The target is a CheW-like domain-containing protein. Its binding site consists mostly of β-strands, bordered by loops and a helix, and mixes hydrophobic side chains with polar and charged ones.

Target sequence: MMDLAEFATSSLSTASITSLESLLSPPAAIEPLQKFLRFRLDTAQTMLLAVEDIAAVQTIPISDILPVPQMSPYVLGMSNWRGEALWLVDLFQQLGLKANTTWSGTTAERITTVSAIVIQSGRKSLGLVVPEIDEIEEHNPDSLLKPSPDLFPESILKFIKGYFKHDRSVVLSTTAVIQDLDLQIHQFNSF

Starting nanobody sequence: QVQLQESGGGLVQPGGSLRLSCAASGFTFSNYLMSWVRQAPGEGREWVSGISGGSKRTDYADSVKGRFTIARDNVKNTLYLLMDSLKSDDTAVYYCAKSLDTLDPRNLSLVISWGQGTQVTVSS

Computed backbone of the complex, before any changes:
Amino acid sequence: MMDLAEFATSSLSTASITSLESLLSPPAAIEPLQKFLRFRLDTAQTMLLAVEDIAAVQTIPISDILPVPQMSPYVLGMSNWRGEALWLVDLFQQLGLKANTTWSGTTAERITTVSAIVIQSGRKSLGLVVPEIDEIEEHNPDSLLKPSPDLFPESILKFIKGYFKHDRSVVLSTTAVIQDLDLQIHQFNSF
Amino acid sequence: QVQLQESGGGLVQPGGSLRLSCAASGFTFSNYLMSWVRQAPGEGREWVSGISGGSKRTDYADSVKGRFTIARDNVKNTLYLLMDSLKSDDTAVYYCAKSLDTLDPRNLSLVISWGQGTQVTVSS
């Protein structure tokens, strides 16, 4: 195989040399890939969150979660994050998904901590409690497809920003999740 | 654009010292956990040390504890690694890493961005 230096010294035209120099340079940064955190909703289902929407990944002792009565069941309560109150939600329940796995309340009763992804939009933050956080991966944002009712249950459709066709990865809409909780908070704070 | 640029690597004799620096730009430096991670030839990446955004939590791999010191300057957006009592086993490329804030700094799955690395060679 001819190396690039040998190729450059062989009988090539000047126009070819300009094109060859483009090949010899480190490629321009690969088209801007976007970084996502993969996490599990249950034993079988995963989702992605855009890293720019994430402030932190935290382990929170269950004893630090202060329940708030009469909120939706998916609202676990509040905890302290960076000296401020942070709402915590069970994301699986918020999306309206039904458990048909061994991930059950009995397992949750033996757990002393939860994993939370702290997301933010503008000045608002929310802790998403999920069973497992995997790793950061990259996707071409231009490949993100709009969700449709033909592909997704109605209960989760409004919470989906889009999906990637090649691996069927689903991207959570952080704004939709935060807005859904905001409506419930304002309801309970009006007295 | 996030940029992490390491410097300060080089060739040093066993028992010697080096100071690594990592200049950071393109993000709010103090919001992120910063780490040093090294890779010896033919090996996987090994977490060396991490420091929280507020500089109040530091942690070290057992192999470097007592010899290396991590520090950060949130005004100059610079991460440091002060390496003393260097051994041949410390020979590696040292990477600056920006990570999601977490209580488990050793979890490389939460690294968002990597620097280009700086070579440290400890010759016997």
């Amino acid at each position: 195989m001819m190396d690039l230096a040998e190729f450059a010294t062989s009988s090539l035209s000047t126009a070819s040399i300009t094109s060859l120099e483009s090949l010899l340079s480190p490629p321009a940064a690969i088209e801007p890939l976007q970084k996502f955190l993969r996490f599990r909703l249950d034993t079988a289902q995963t989702m992605l969150l855009a890293v720019e929407d994430i402030a932190a990944v935290q382990t929170i002792p269950i004893s630090d979660i202060l329940p708030v009565p009469q909120m939706s069941p998916y609202v676990l309560g509040m905890s302290n994050w960076r000296g401020e109150a942070l709402w915590l939600v069970d994301l699986f329940q918020q999306l309206g998904l039904k458990a048909n796995t061994t991930w059950s309340g009995t397992t949750a009763e033996r757990i002393t901590t939860v994993s939370a992804i702290v997301i933010q939009s503008g000045r608002k933050s929310l802790g998403l409690v999920v069973p497992e956080i995997d790793e950061i991966e990259e996707h071409n944002p231009d490949s993100l497809l709009k969700p449709s009712p033909d592909l997704f249950p109605e209960s989760i459709l409004k919470f989906i920003k889009g999906y990637f066709k090649h691996d069927r990865s689903v991207v959570l809409s952080t704004t939709a999740v935060i807005q859904d909780l905001d409506l419930q908070i304002h309801q309970f704070n009006s007295f | 654009q996030v940029q992490l640029q390491e410097s300060g690597g080089g060739l040093v004799q066993p028992g010697g010292s080096l100071r690594l620096s990592c200049a950071a730009s393109g993000f709010t430096f103090s919001n992120y956990l910063m780490s040093w991670v090294r890779q010896a030839p033919g090996e996987g990446r090994e977490w060396v040390s991490g420091i929280s955004g507020g500089s109040k939590r530091t942690d070290y791999a057992d192999s470097v504890k007592g010899r290396f010191t991590i520090a950060r300057d949130n005004v100059k957006n610079t991460l440091y690694l002060l390496m003393d009592s260097l051994k041949s086993d410390d020979t590696a490329v040292y990477y600056c890493a920006k990570s999601l804030d977490t209580l488990d700094p050793r979890n490389l799955s939460l690294v968002i961005s990597w620097g280009q690395g700086t070579q440290v060679t400890v010759s016997s």

All structures and outcomes here are computed by structure prediction, and none is measured at the bench. Residues are numbered sequentially along each chain, not by an antibody scheme.

The starting binder engages the target through CDR3. Its Leu100, Leu110 and Ile112 together cover the target's Val51, Ile54, Val57 and Ile136, while its Asp101 and Ser109 pair with target backbone. Each candidate carries swaps in the binder and is compared with the reference, the best design so far, initially the starting sequence.

Candidate 1 is N31W/L110Y. Asn31 in CDR1 has no lasting target contact, while Leu110 rests against target Val57. The modelled interface deteriorates sharply, and no reliable pose emerges. Tyrosine may be too large or polar for this aliphatic patch, although the tryptophan could also contribute.

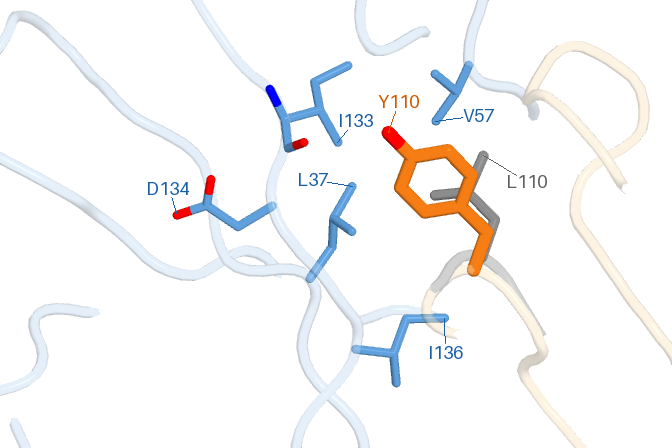
L110Y overlaid on the reference pose, with the old side chain gray, the new one orange, and target Leu37, Val57, Ile133, Asp134 and Ile136 blue. The close-ups each come from a single predicted structure, whose polar contacts are dashed; only those that persist from model to model count as bonds in the text.

Candidate 2 is D101N/L103V. Asp101 contacts target Ala56, shares a backbone hydrogen bond with Val57 and forms a salt bridge with Arg82; Leu103 grazes target Gln58 and Thr59. The pair is expected to hurt greatly, and the binder's placement becomes uncertain. Asparagine keeps the shape of aspartate without its charge, so lost attraction to Arg82 is a plausible cause.

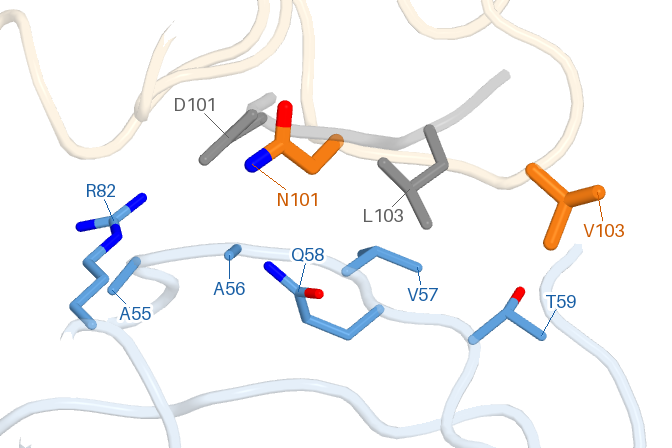
D101N/L103V beside target Ala55 through Thr59 and Arg82.

Candidate 3 carries S109N/V111E. Ser109 lies against target Glu135 and pairs with the backbone of Ile136, which binder Val111 only brushes. The prediction is far worse, with no dependable new contacts. The added glutamate might be repelled by the target's acidic Asp134 and Glu135.

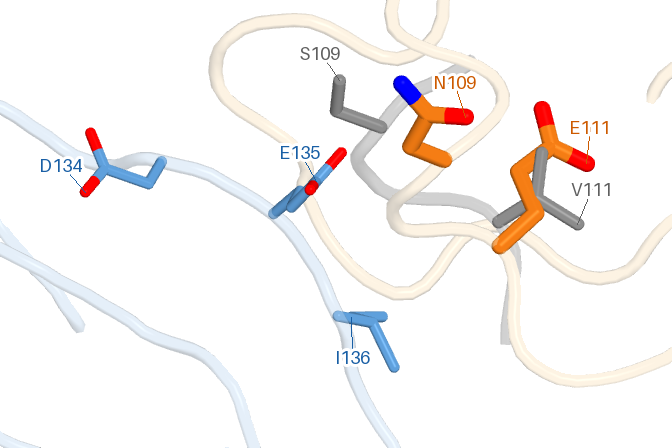
S109N/V111E overlaid on the reference pose near target Asp134, Glu135 and Ile136.

Candidate 4, L110I/S113K, changes the leucine on target Val57 and a serine at the edge of target Lys35. The modelled interface deteriorates severely and the pose is unresolved. Isoleucine branches closer to the backbone and may fit differently, while the new lysine could repel Lys35.

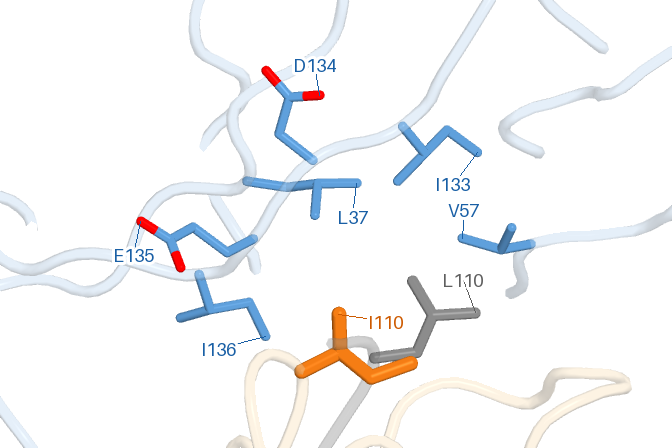
L110I among target Leu37, Val57 and Ile133 through Ile136.

Candidate 5 is T102M/S109G. Thr102 lightly touches target Val57, and Ser109 holds against target Glu135 and Ile136. These swaps are expected to hurt substantially, leaving no trustworthy pose. Glycine may loosen the backbone pairing, or methionine may crowd the loop.

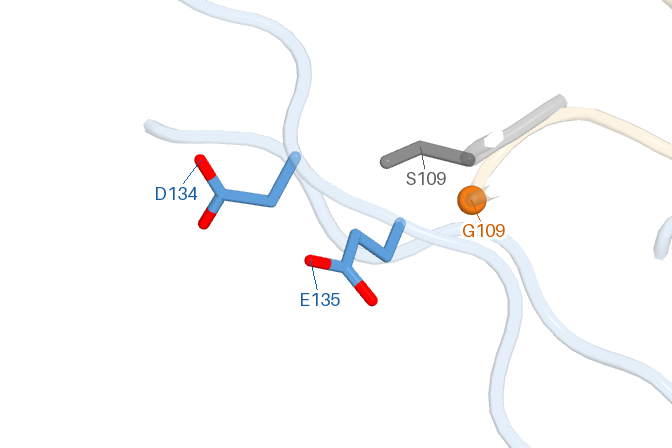
S109G beside target Asp134 and Glu135.

Candidate 6 combines L110F/I112Q. Leu110 covers target Val57; Ile112 sits against target Lys35, Val51 and Ile136, with a hydrogen bond from its backbone to Lys35. The result is far below the reference, and the binder cannot be placed reliably. Polar glutamine probably suits the hydrophobic surface poorly, and phenylalanine may add unwelcome bulk.

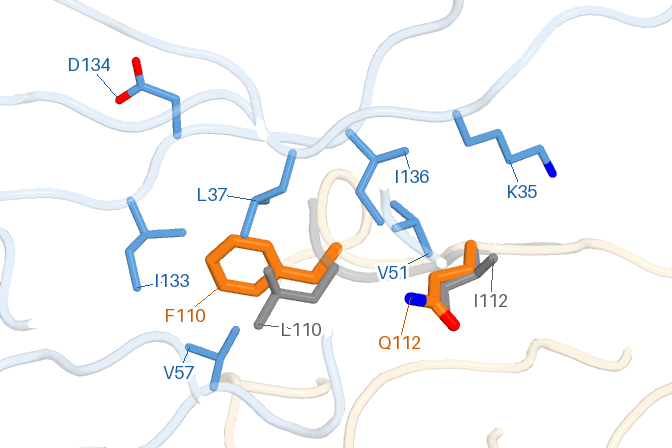
L110F/I112Q overlaid on the reference pose, with target residues including Lys35, Val51, Val57 and Ile136.

Candidate 7, N31H/L103I, alters an asparagine with no steady partner and a leucine that skims target Gln58 and Thr59. It is expected to hurt, though less than the preceding candidates. Its pose is uncertain, and the sparse original contacts do not explain the decline.

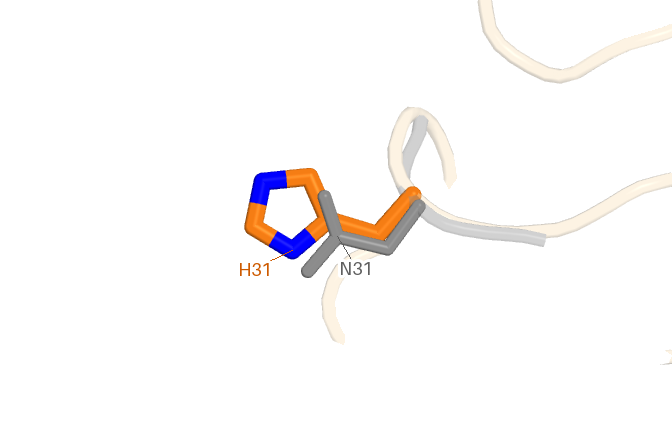
N31H overlaid on the reference pose, with no target residue near enough to draw.

Candidate 8 is S109L/L110I, at neighbors that contact target Glu135 and Ile136, and target Val57, respectively. The modelled interface deteriorates markedly, without a settled pose. L110I also occurs in candidate 4, which suggests that the shape of leucine matters at 110, but neither candidate isolates that swap.

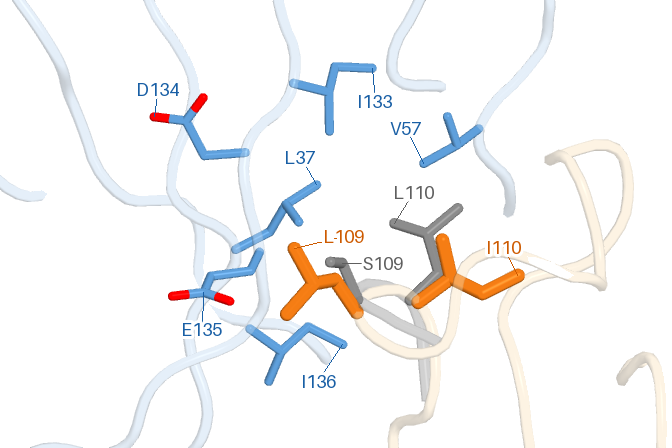
S109L/L110I overlaid on the reference pose near target Leu37, Val57 and Ile133 through Ile136.

Candidate 9 carries T102I/I112L. Thr102 just reaches target Val57, whereas Ile112 nestles among target Lys35, Val51 and Ile136. The prediction falls steeply and gives no reliable contacts. Hydrophobicity alone appears insufficient: the hydroxyl at 102, the branching at 112, or both may matter.

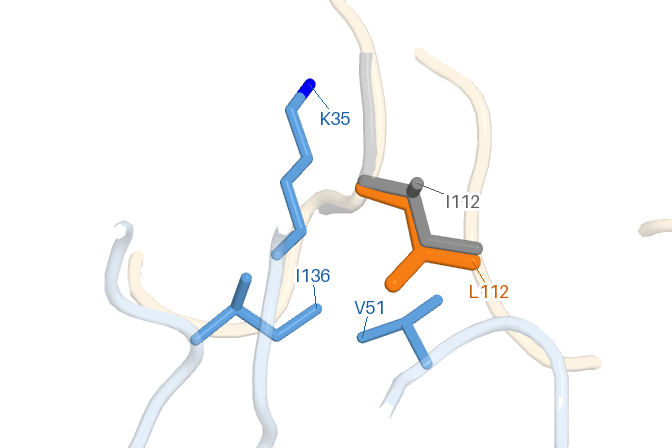
I112L overlaid on the reference pose beside target Lys35, Val51 and Ile136.

Candidate 10 is G53S/N107D. Neither Gly53 in CDR2 nor Asn107 in CDR3 touches the target consistently. The modelled interface deteriorates, and the binder's position is uncertain. Direct contacts offer no explanation, though either swap could alter loop conformation.

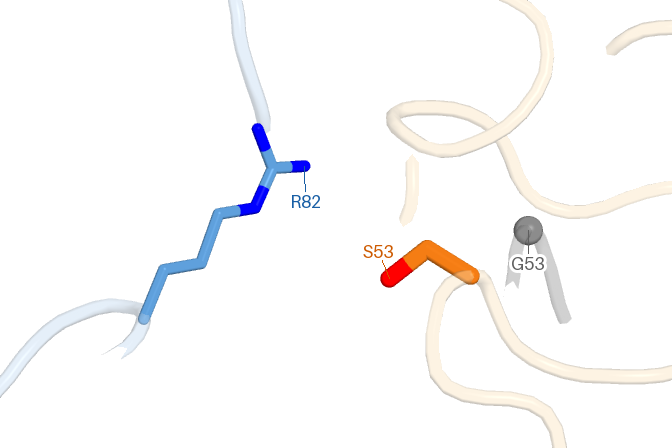
G53S with target Arg82.

Candidate 11 is S52T/D101E. Ser52 in CDR2 has no persistent contact, while Asp101 engages target Ala56, the Val57 backbone and Arg82. The modelled interface improves, and both swaps pass into the new reference. Thr52 still has no steady partner. Glu101 keeps the Ala56 contact and the backbone bond to Val57 but loses the salt bridge, and binder Leu100 now also reaches target Leu37. The longer acid may let CDR3 settle more snugly, although an indirect effect of Thr52 is possible. The salt bridge appears dispensable here, so its loss alone may not explain candidate 2.

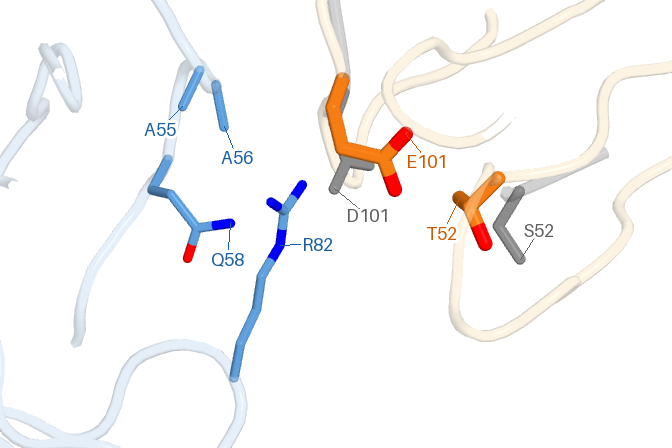
S52T/D101E with target Ala55, Ala56, Gln58 and Arg82.

Candidate 12, G53S/E101D, replaces the noncontacting glycine and shortens the glutamate that meets target Ala56 and Val57. The combination is expected to hurt greatly, and no dependable pose remains. This fits a preference for glutamate at 101, but G53S also accompanies the decline in candidate 10 and may share responsibility.

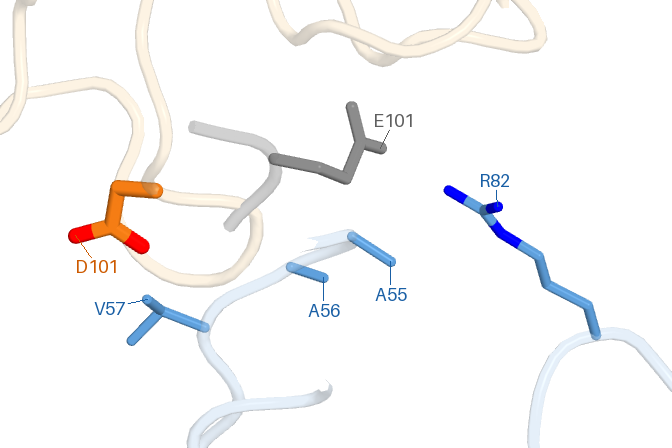
E101D overlaid on the reference pose near target Ala55, Ala56, Val57 and Arg82.

Candidate 13 is S109N/V111M. Ser109 still contacts target Glu135 and the backbone of Ile136, and Val111 grazes Ile136. The modelled interface deteriorates sharply, leaving the pose undetermined. Unlike candidate 3, this one adds no charge, so asparagine at 109 or the loss of valine at 111 may be a common cause.

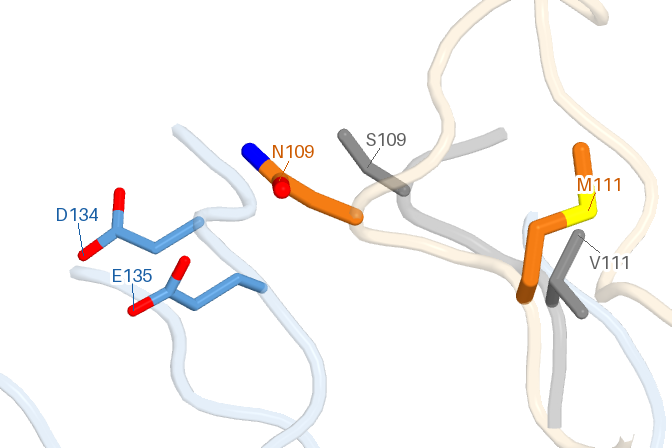
S109N/V111M beside target Asp134 and Glu135.

Candidate 14 is L103D/S109K. In the current reference Leu103 has no steady contact, and Ser109 meets target Glu135 and Ile136. The pair is expected to help greatly, and this candidate becomes the reference. Asp103 lies against target Gln58 and Thr59 and hydrogen-bonds to the Thr59 backbone. Lys109 stays on Glu135 but gives up the backbone bond to Ile136. A short carboxylate probably anchors the loop at a polar spot where a leucine side chain cannot bond, while lysine may complement the acidic Asp134 and Glu135, although no salt bridge is seen. The two contributions cannot be separated.

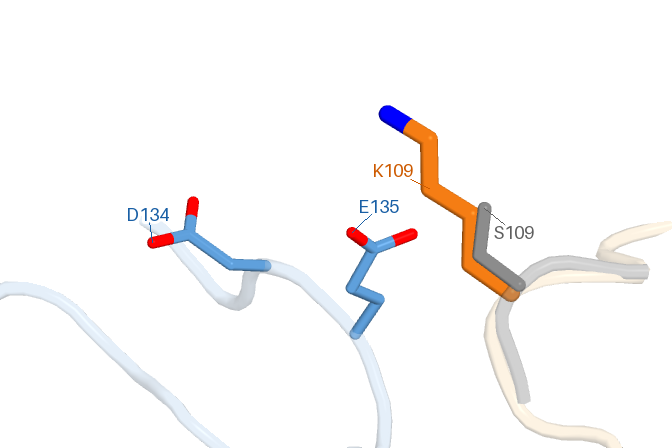
S109K beside target Asp134 and Glu135.

Candidate 15, D103T/K109T, replaces the aspartate on target Gln58 and Thr59 and the lysine on target Glu135. The modelled interface deteriorates severely. Thr103 only skims target Val57, Gln58 and Thr59. Thr109 keeps the Glu135 contact, restores backbone pairing with Ile136 and adds a hydrogen bond to the Asp134 backbone. These extra bonds apparently cannot offset losing the anchor at 103, the positive charge at 109, or both.

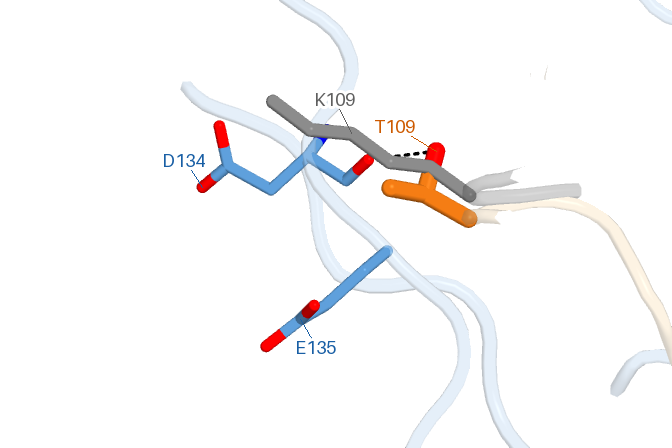
K109T beside target Asp134 and Glu135.

Candidate 16 carries E101V/V111F. Glu101 rests on target Ala56 and pairs with Val57, while Val111 makes glancing contact with target Ile136. The swaps are expected to hurt substantially, and no reliable pose is found. Valine removes both reach and charge at 101, and phenylalanine may be too bulky at 111.

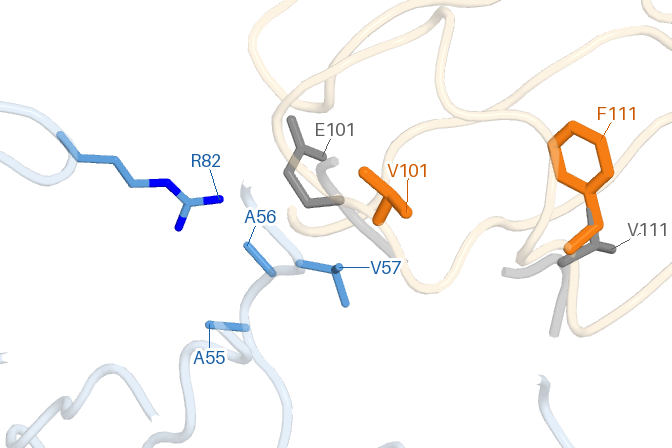
E101V/V111F overlaid on the reference pose, with target Ala55, Ala56, Val57 and Arg82.

The best design overall is candidate 14, which carries S52T/D101E/L103D/S109K relative to the start. Its interface is predicted with confidence and ranks far above the starting one.

Final sequence: QVQLQESGGGLVQPGGSLRLSCAASGFTFSNYLMSWVRQAPGEGREWVSGITGGSKRTDYADSVKGRFTIARDNVKNTLYLLMDSLKSDDTAVYYCAKSLETDDPRNLKLVISWGQGTQVTVSS

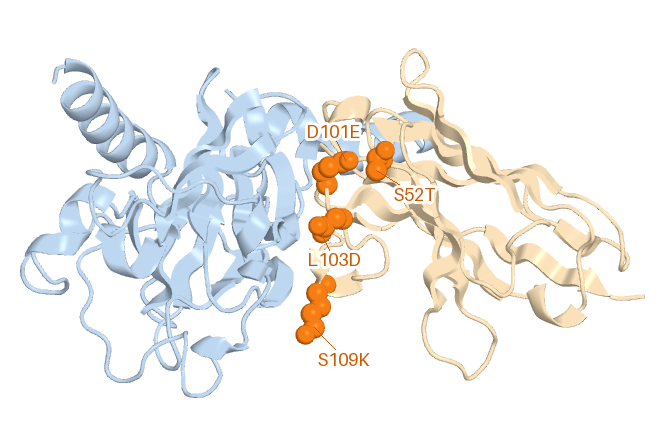
The whole final complex, with the target pale blue, the binder pale orange and side chains that differ from the start as orange spheres.

For this target, the predictions favor a CDR3 that combines aliphatic packing with hydrogen bonds to strand backbone. Binder Leu100 covers target Leu37, Ile54 and Ile136, Leu110 covers target Val57, and Ile112 covers target Val51 and Ile136. Along the strand, binder Glu101 rests on target Ala56, both Glu101 and Thr102 bond to the backbone of target Val57, and Asp103 bonds to that of target Thr59. Binder Lys109 lies on target Glu135, while Ser113 and the Ile112 backbone hold target Lys35. The favored combination is thus a long acid at 101, a small polar residue at 102, a short acid at 103 and a long basic side chain at 109, with leucine at 100 and 110 and isoleucine at 112.

The predictions disfavor candidates with aromatic residues or isoleucine at 110, glutamine or leucine at 112, neutral residues at 101, larger side chains at 102 or 111, lysine at 113, or serine in place of Gly53. Because swaps come in pairs, each single-position preference remains an inference. Overall loop fit appears to matter more than preserving any one salt bridge or hydrogen bond.